Engineer: The target is ferredoxin from Streptomyces, and the binder is an 86-residue minibinder.
Target sequence: MTNGTVAAPTPAAPAALPGLTAAVREVLRLPTRDTVTDSQARGADCVWCGRGALNAETAVDLGEQHDETGTGWFPRACLKCAADRAHKGLFAHTPACEQCVDEAVLCPVGRALYRLVREGRRA
Starting binder, the first parent: GLRVRDKNGKLVFESPEGRELAKRIIAAMNSFAKAAERAGYKASREVRREGNRVIYRMEIPDIEPDEVEEDEDLAYMTWDIEVPEN

A model of the two together, with the target as the first chain:
């Protein structure tokens, strides 16, 4: 009899960031659609540095965005660029966030930014 | 204004604000380090002066606050927070 030792589905590798929220993406300061190429808008190239051939396992999905006409676009970033943006966002966000100052473990935005910085350092 | 550098000296953040912003950045970093410190890992802060600036070196365990594991090698994140002296 199989006892239930079948492992739960393995979560994404620790390097993968589940669910960047809109609040986190705002701190990262995505470019506007009109400042990027079509390849960047499709998620083929990094939205910040333009590097192509993004690694599907490490690239950061920034989620569907909408331009002023409501047309969707699908930015992704290389982990290095995402981490660089998270670095800046960390020091812009945390001093302005009472939760980060008082009990940072409870601030999901701050935790996500720290995690991105950590993952970029390891890559 | 305020400058933040990584351990290699690379500028990672800059603001025309100064001392009050620095205090809040340090408070937030200390708050983040608390979970790791409760698990027995140490964060550190060193202060030095260079010219007309005070530099706070912050070293924080590179650990998710609720994912501390026993007996793991710990990496640290290091920043220098440079504050103009008023």
């Amino acid at each position: 009899m199989t006892n239930g030792t079948v492992a739960a589905p393995t979560p994404a590798a620790p390097a993968a960031l589940p669910g960047l929220t809109a609040a986190v993406r705002e701190v990262l300061r995505l470019p506007t659609r009109d400042t990027v190429t079509d390849s960047q808008a499709r998620g083929a190239d990094c939205v910040w540095c333009g590097r192509g051939a993004l690694n599907a396992e490490t690239a950061v999905d920034l989620g569907e965005q909408h331009d002023e006409t409501g047309t969707g676009w699908f930015p992704r970033a290389c982990l290095k660029c995402a981490a660089d943006r998270a670095h800046k966002g960390l020091f812009a966000h945390t001093p302005a966030c009472e939760q980060c100052v008082d009990e940072a473990v409870l601030c999901p935005v701050g935790r996500a930014l720290y995690r991105l910085v950590r993952e970029g350092r390891r890559a | 204004g305020l400058r933040v550098r990584d351990k290699n000296g690379k500028l990672v953040f800059e603001s025309p604000e100064g001392r009050e912003l620095a205090k809040r950045i340090i408070a937030a970093m200390n708050s983040f380090a608390k979970a790791a410190e409760r698990a027995g890992y140490k964060a550190s802060r060193e202060v030095r002066r260079e010219g007309n600036r005070v530099i706070y070196r912050m070293e924080i365990p590179d650990i998710e606050p609720d994912e501390v594991e026993e007996d793991e090698d710990l990496a640290y994140m290091t920043w220098d927070i440079e504050v103009p002296e008023n």
Structures and effects alike are computed, not measured: each effect comes from comparing how a structure prediction model scores the interfaces.

Is p.Phe13Ile, on the binder's second strand, predicted to disrupt its association with the target?

Analyst: Yes, association is predicted to be disrupted, so the parent stays. In the parent, Phe13 packs against the target's Phe91 and Ala92. Ile13 has no steady target contact, and the whole binder shifts. Val4 and Val12 lose their packing on Phe91 and His87, and Lys10 loses its salt bridge with Asp84. A likely reason is that isoleucine lacks the aromatic ring that suits Phe91.

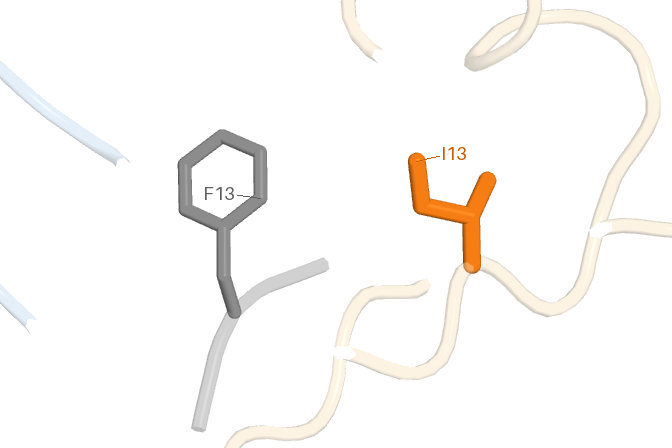
Close-up of p.Phe13Ile, old side chain gray, new one orange and any target residues blue, with the old binder laid onto the new pose and no target residue close enough to be drawn. In every panel, a dashed line is a polar contact in that particular model; the text goes by what most predictions agree on, which may be fewer bonds.

Engineer: I'd be much obliged if you could tell me whether p.Ala75Gly, in a loop, improves the predicted affinity for the target.

Analyst: Yes, predicted affinity improves, and Gly75 is carried forward in the new parent. The site itself hardly explains it: both alanine and glycine only graze the target's Arg121. The visible gains are on the binder's first helix, where Ala35 now packs on Val105 and Arg38 forms a salt bridge with Glu103. How the loop change leads to them, the contacts don't show.

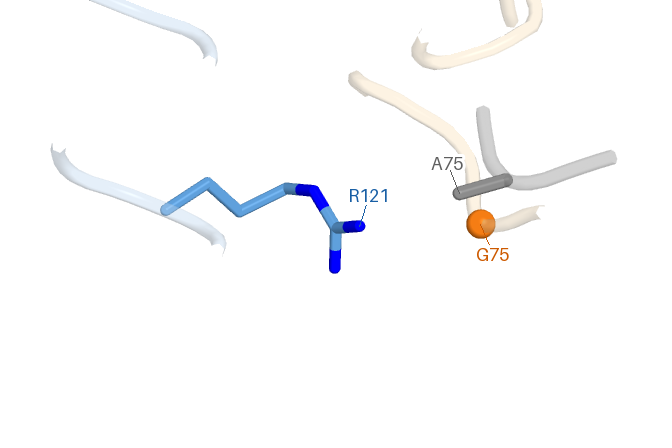
Close-up of p.Ala75Gly, with the target's Arg121.

Engineer: Is the p.Ser31Trp variant, on that first helix, expected to keep, gain or lose binding to the target?

Analyst: It is likely to keep it, with no clear predicted change, so the parent stays. The Ser31 side chain hydrogen-bonds to the backbone of the target's Ala104. Trp31 instead bonds to the backbone of Val101 and Asp102, and packs on Asp102, Glu103 and Ala104. Elsewhere, Lys10 and Arg38 lose their salt bridges with Asp84 and Glu103, and Ala35 leaves Val105. The larger side chain's extra packing is probably offset by those losses.

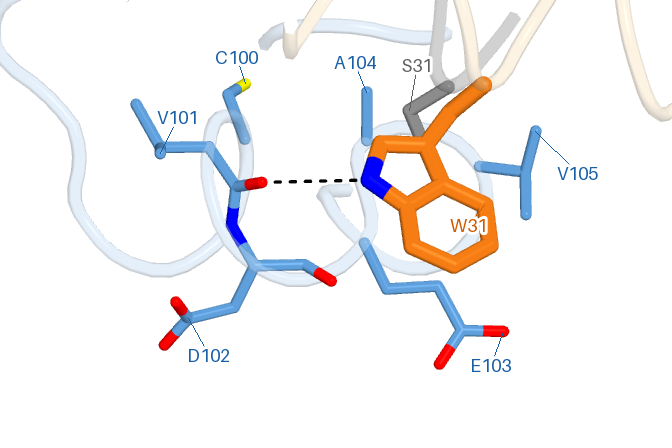
Close-up of p.Ser31Trp, with the target's Cys100, Val101, Asp102, Glu103, Ala104 and Val105.

Engineer: Would p.Asp66Ile, in a loop, be considered an affinity-maturing change by the predictions?

Analyst: No, it is predicted to erode affinity, and by a large margin; the parent stays. Asp66 has no steady contact in this parent, though in the starting design it forms a salt bridge with the target's Arg111. Ile66 packs on Phe91, but only in a shifted pose, where Val4 loses Phe91 and Lys10 loses Asp84. One plausible factor is the loss of a negative charge from a region facing several target arginines.

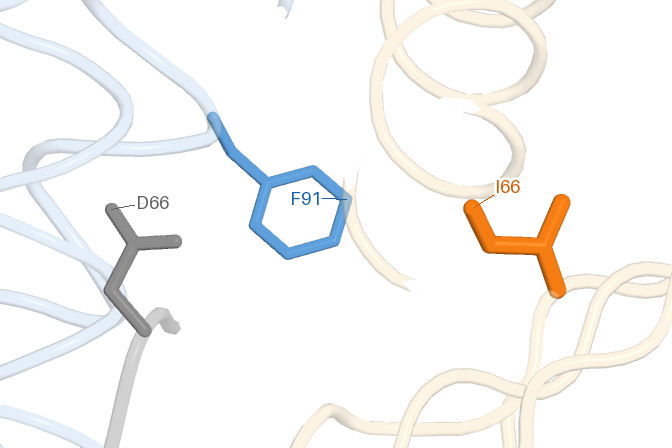
Close-up of p.Asp66Ile, with the old binder laid onto the new pose and the target's Phe91.

Engineer: Does p.Val12Ile + p.Glu64Leu, one mutation on the second strand and one in a loop, disrupt the predicted association?

Analyst: No, association is predicted to be promoted, and both mutations are carried forward. Ile12 keeps valine's packing on the target's His87 and Phe91. Glu64 has salt bridges with Arg111, Arg115 and Arg118; Leu64 gives these up and packs on Tyr114 and Arg115. Phe32 also reaches Val105, and Glu67 pairs with Arg115. Perhaps nonpolar packing beside Tyr114 outweighs one acid among several, but the pair was tested together, so neither mutation can take the credit.

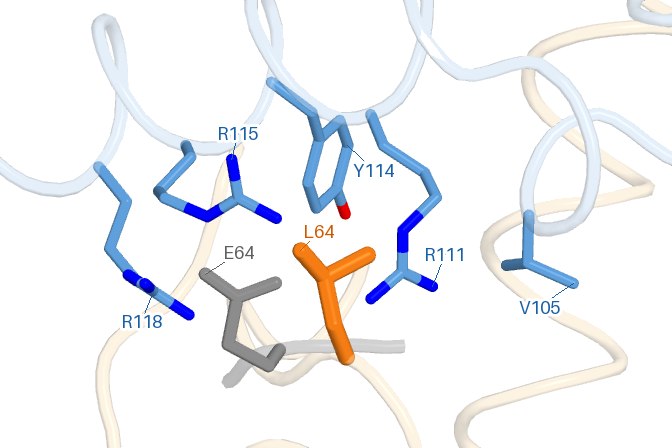
Close-up of p.Glu64Leu, with the target's Val105, Arg111, Tyr114, Arg115 and Arg118.

Engineer: Does p.Leu21Phe + p.Met29Phe, both on the first helix, improve the predicted affinity?

Analyst: No, predicted affinity drops sharply, and the parent stays. Phe21 still packs on the target's Pro95, as leucine does. Phe29 keeps Leu90 and Phe91 but loses methionine's contact with Thr94. Nearby, Ile12 loses Phe91, Phe13 loses Ala92, and Trp79 loses its hydrogen bond to His87. Two bulkier, rigid rings may crowd this packed surface, though the variant doesn't show which one matters more.

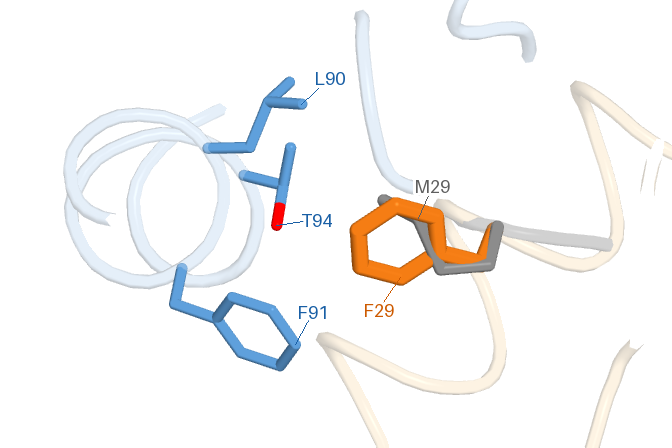
Close-up of p.Met29Phe, with the target's Leu90, Phe91 and Thr94.

Engineer: Is the p.Asp62Asn + p.Leu64Asp variant, both in the loop region, expected to keep, gain or lose binding?

Analyst: It is likely to lose binding, so the parent stays. Asp62 packs on the target's Arg118 and forms salt bridges with Arg121 and Arg122; Asn62 keeps only the packing. Leu64's packing on Tyr114 and Arg115 gives way to a salt bridge between Asp64 and Arg111. Neutral asparagine cannot pair with arginines as aspartate does, which may contribute, but the two effects aren't separated.

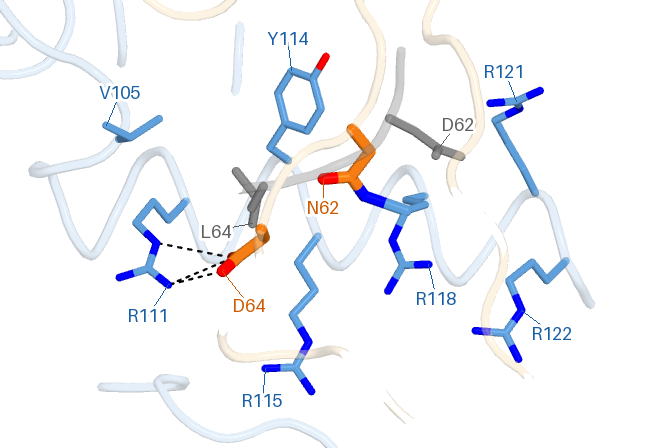
Close-up of p.Asp62Asn + p.Leu64Asp, with the target's Val105, Arg111, Tyr114, Arg115, Arg118, Arg121 and Arg122.

Engineer: Would p.Phe32Leu + p.Pro61Trp, on the first helix and the fourth strand, be predicted to mature affinity?

Analyst: No, it is predicted to erode affinity severely, and the parent stays. Phe32 packs on the target's Ala104, Val105 and Tyr114; Leu32 keeps only Tyr114. The backbone hydrogen bond from Pro61 to Tyr114 disappears, and Trp61 finds no steady contact. The pose shifts as well. Leucine's smaller, non-aromatic side chain probably fills the Phe32 site less well, but this pair alone can't apportion the loss.

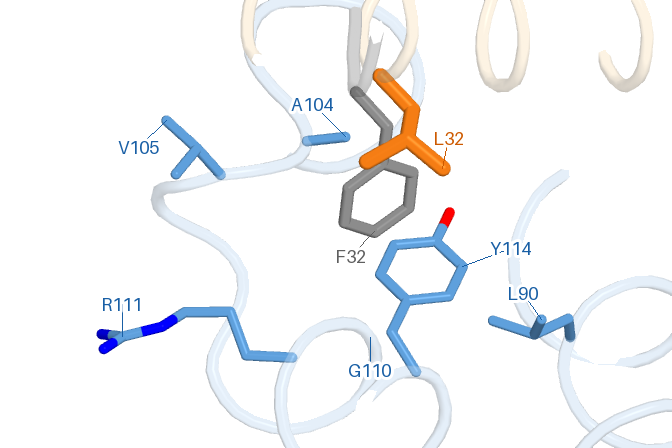
Close-up of p.Phe32Leu, with the target's Leu90, Ala104, Val105, Gly110, Arg111 and Tyr114.

Engineer: Does p.Phe32Met on its own disrupt the predicted association?

Analyst: Yes, disruption is predicted, and the parent stays. Met32 touches the same three target residues as phenylalanine: Ala104, Val105 and Tyr114. Around it, however, Ser31 loses Glu103, Pro65 loses Val105 and Met77 loses Arg118. The likely deficit is the aromatic ring, which a flexible methionine doesn't replace.

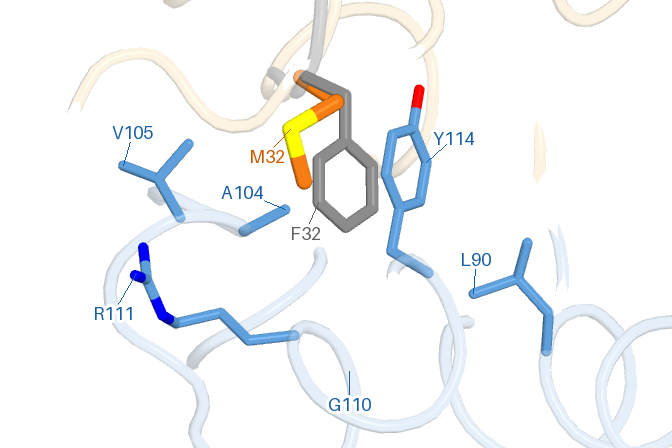
Close-up of p.Phe32Met, with the target's Leu90, Ala104, Val105, Gly110, Arg111 and Tyr114.

Engineer: Can you tell me whether p.Val4Lys, on the first strand, improves the predicted affinity?

Analyst: No, predicted affinity drops, and the parent stays. Val4 packs on the target's Phe91, whereas Lys4 has no steady contact. Ile12 also loses His87 and Phe91, and Phe13 loses Phe91; Leu11 picks up Phe91 without making good the loss. A charged lysine is probably a poor match for a nonpolar patch.

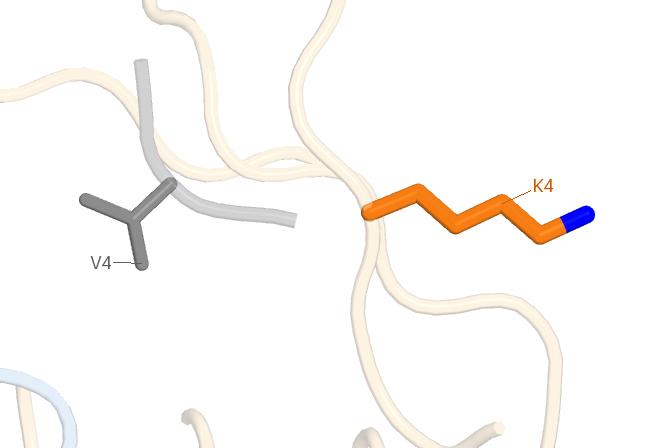
Close-up of p.Val4Lys, with the old binder laid onto the new pose and no target residue close enough to be drawn.

Engineer: What is expected of p.Ile12Phe + p.Asp66Glu: to keep, gain or lose binding?

Analyst: It is likely to lose binding, and heavily, so the parent stays. Glu66 keeps the salt bridge with the target's Arg111 and adds one with Arg115. Phe12, by contrast, loses isoleucine's packing on His87 and Phe91, while Phe13 loses Phe91 and Ala92. The contacts point to position 12, where the larger ring may not fit, but the mutations were not tried separately.

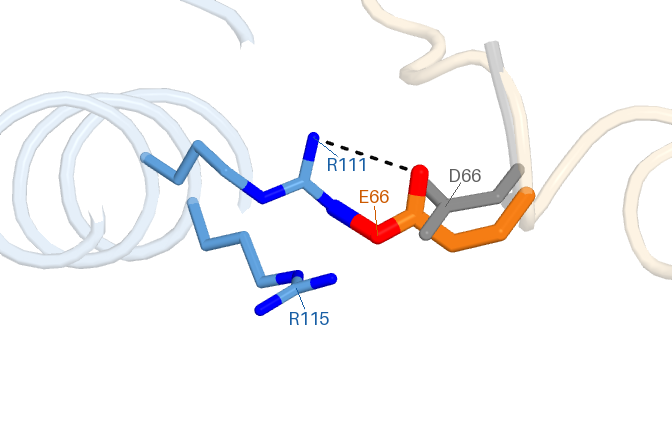
Close-up of p.Asp66Glu, with the target's Arg111 and Arg115.

Engineer: Would p.Lys34Arg, on the first helix, count as affinity-maturing in the predictions?

Analyst: No, predicted affinity stays flat, and the parent stays. Lys34 has no steady target contact; the Arg34 side chain hydrogen-bonds to the backbone of the target's Asp102. The positive charge is unchanged, and the added bond seems to be worth little here.

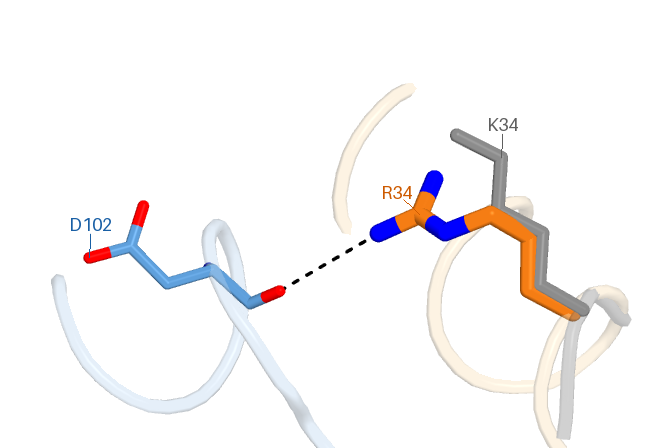
Close-up of p.Lys34Arg, with the target's Asp102.

Engineer: Does p.Pro61Val + p.Tyr76Gln, on the fourth and fifth strands, disrupt the predicted association?

Analyst: Yes, strong disruption is predicted, and the parent stays. Gln76 keeps the backbone hydrogen bond to the target's Arg121 that Tyr76 makes. Val61 loses the proline's backbone bond to Tyr114. Farther off, Phe32 loses Val105 and Arg38 loses its salt bridge with Glu103. The missing bond at position 61 may matter, but swapping an aromatic for a polar side chain at 76 can't be excluded.

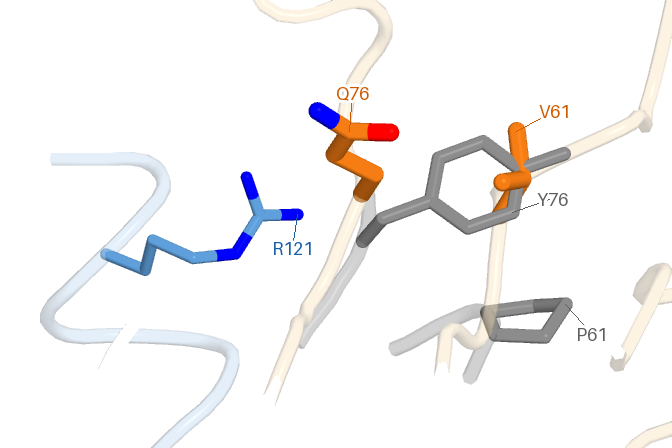
Close-up of p.Pro61Val + p.Tyr76Gln, with the old binder laid onto the new pose and the target's Arg121.

Engineer: Is predicted affinity improved by p.Phe13Leu + p.Glu72Met, on the second strand and in a loop?

Analyst: No, it drops sharply, and the parent stays. Leu13 has no steady contact where Phe13 packs on the target's Phe91 and Ala92. Ile12 loses His87 and Phe91 too, though Leu2 newly packs on both and on Lys88. Met72 merely brushes Arg118 and Arg122. Losing the ring at 13 is a likely factor, as with isoleucine there, but the share due to Met72 is unknown.

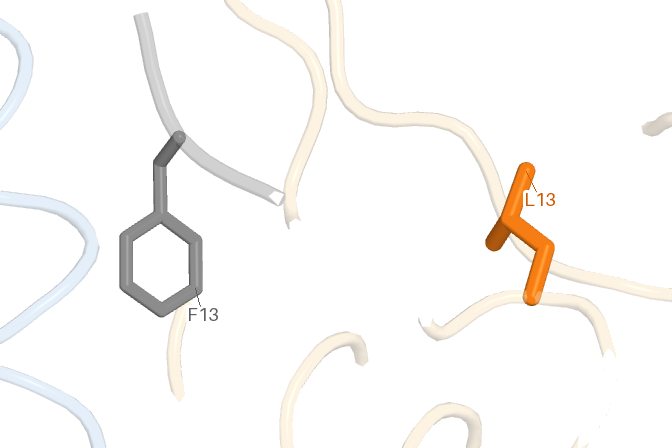
Close-up of p.Phe13Leu, with the old binder laid onto the new pose and no target residue close enough to be drawn.

Engineer: Is p.Phe32Leu, now without a partner, expected to keep, gain or lose binding?

Analyst: It is likely to lose binding, so the parent stays. Leu32 holds the target's Val105 and Tyr114 but not Ala104, and Met29 loses Leu90, Phe91 and Thr94. As with methionine, the missing ring is the probable cause. The predicted loss is smaller than when p.Pro61Trp comes along, which suggests that the tryptophan adds harm of its own.

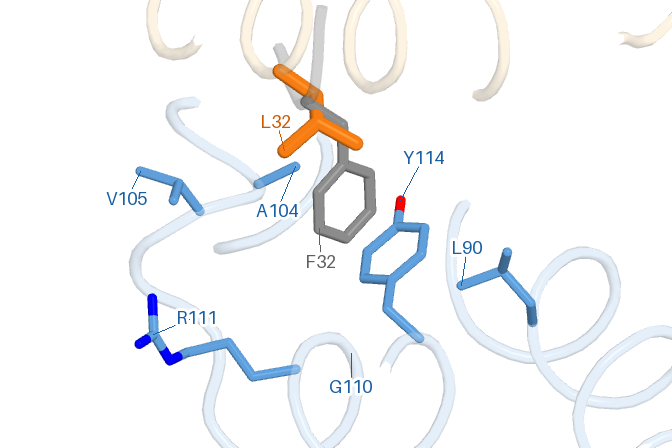
Close-up of p.Phe32Leu, with the target's Leu90, Ala104, Val105, Gly110, Arg111 and Tyr114.

Engineer: Would p.Phe13Trp be considered affinity-maturing by the predictions?

Analyst: No, predicted affinity stays flat, and the parent stays. Trp13 keeps the target's Phe91 and Ala92 and adds Lys88, while Asp66 loses its salt bridge with Arg111. Another aromatic side chain apparently serves here, without a net benefit.

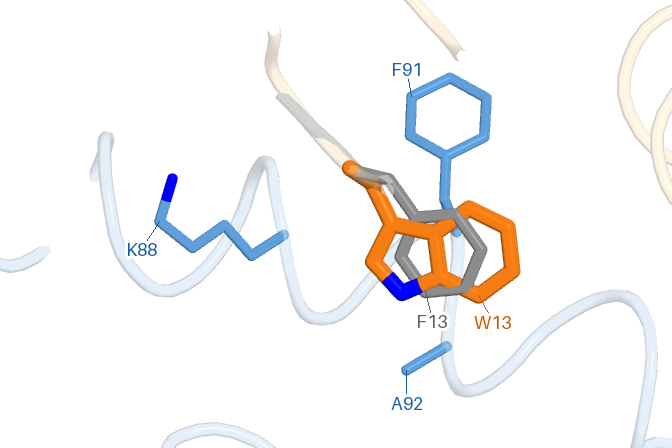
Close-up of p.Phe13Trp, with the target's Lys88, Phe91 and Ala92.

Engineer: Does p.Ile12Trp + p.Ile60Ser, on the second and fourth strands, disrupt the predicted association?

Analyst: Yes, disruption is predicted, and the parent stays. Trp12 only grazes the target's Phe91 and loses His87, and Phe13 loses Phe91 and Ala92. Ser60 gives up a marginal touch on Tyr114, and the neighboring Pro61 loses its backbone bond there. Tryptophan is probably too large for position 12, though the serine may contribute.

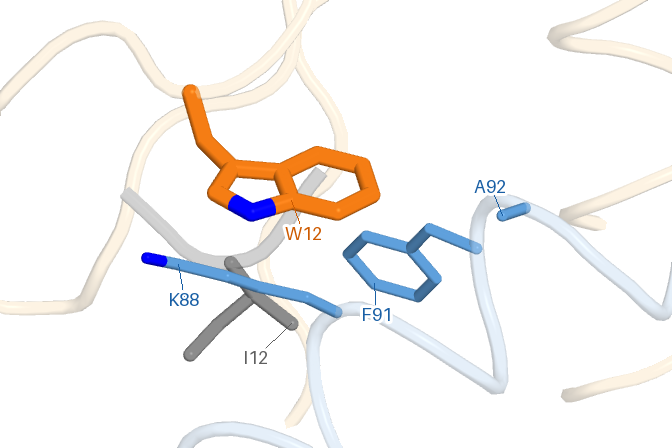
Close-up of p.Ile12Trp, with the old binder laid onto the new pose and the target's Lys88, Phe91 and Ala92.

Engineer: Which design is the overall best, and what does this target want from a binder?

Analyst: The best is the parent carrying p.Ala75Gly, p.Val12Ile and p.Glu64Leu, predicted to bind better than the starting design.
Final binder: GLRVRDKNGKLIFESPEGRELAKRIIAAMNSFAKAAERAGYKASREVRREGNRVIYRMEIPDILPDEVEEDEDLGYMTWDIEVPEN

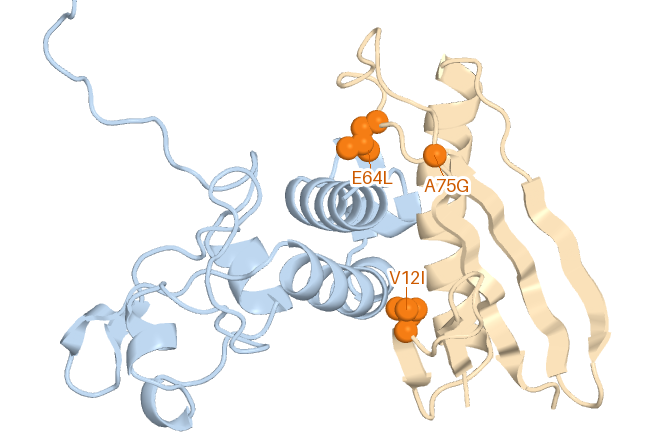
The whole final complex, target pale blue and binder pale orange, with the side chains that differ from the start as orange spheres.

The predictions favor a nonpolar patch around the target's Phe91. Position 13 wants an aromatic: phenylalanine and tryptophan serve, isoleucine fails, and leucine fails in a pair. Position 12 suits valine or isoleucine; both larger aromatics do badly, though each was paired. Position 4 should stay nonpolar, not lysine. Leu21 and Met29 are best kept, since changing both to phenylalanine costs a lot.

Near Ala104, Val105 and Tyr114, position 32 wants phenylalanine; leucine and methionine are both worse alone. Leucine at 64 looks favorable beside Tyr114, but its gain came together with Ile12. Pro61 is best left alone, as both replacements came in badly predicted pairs that lost its backbone bond.

Facing the target's arginines, acids at 62, 66 and 67 supply salt bridges. Avoid isoleucine at 66 and, more tentatively, asparagine at 62; position 67 is untested. Arg24 and Arg38 pair with the target's Glu98 and Glu103, also untested. Positions 31 and 34 tolerate the changes tried, but offer no predicted gain.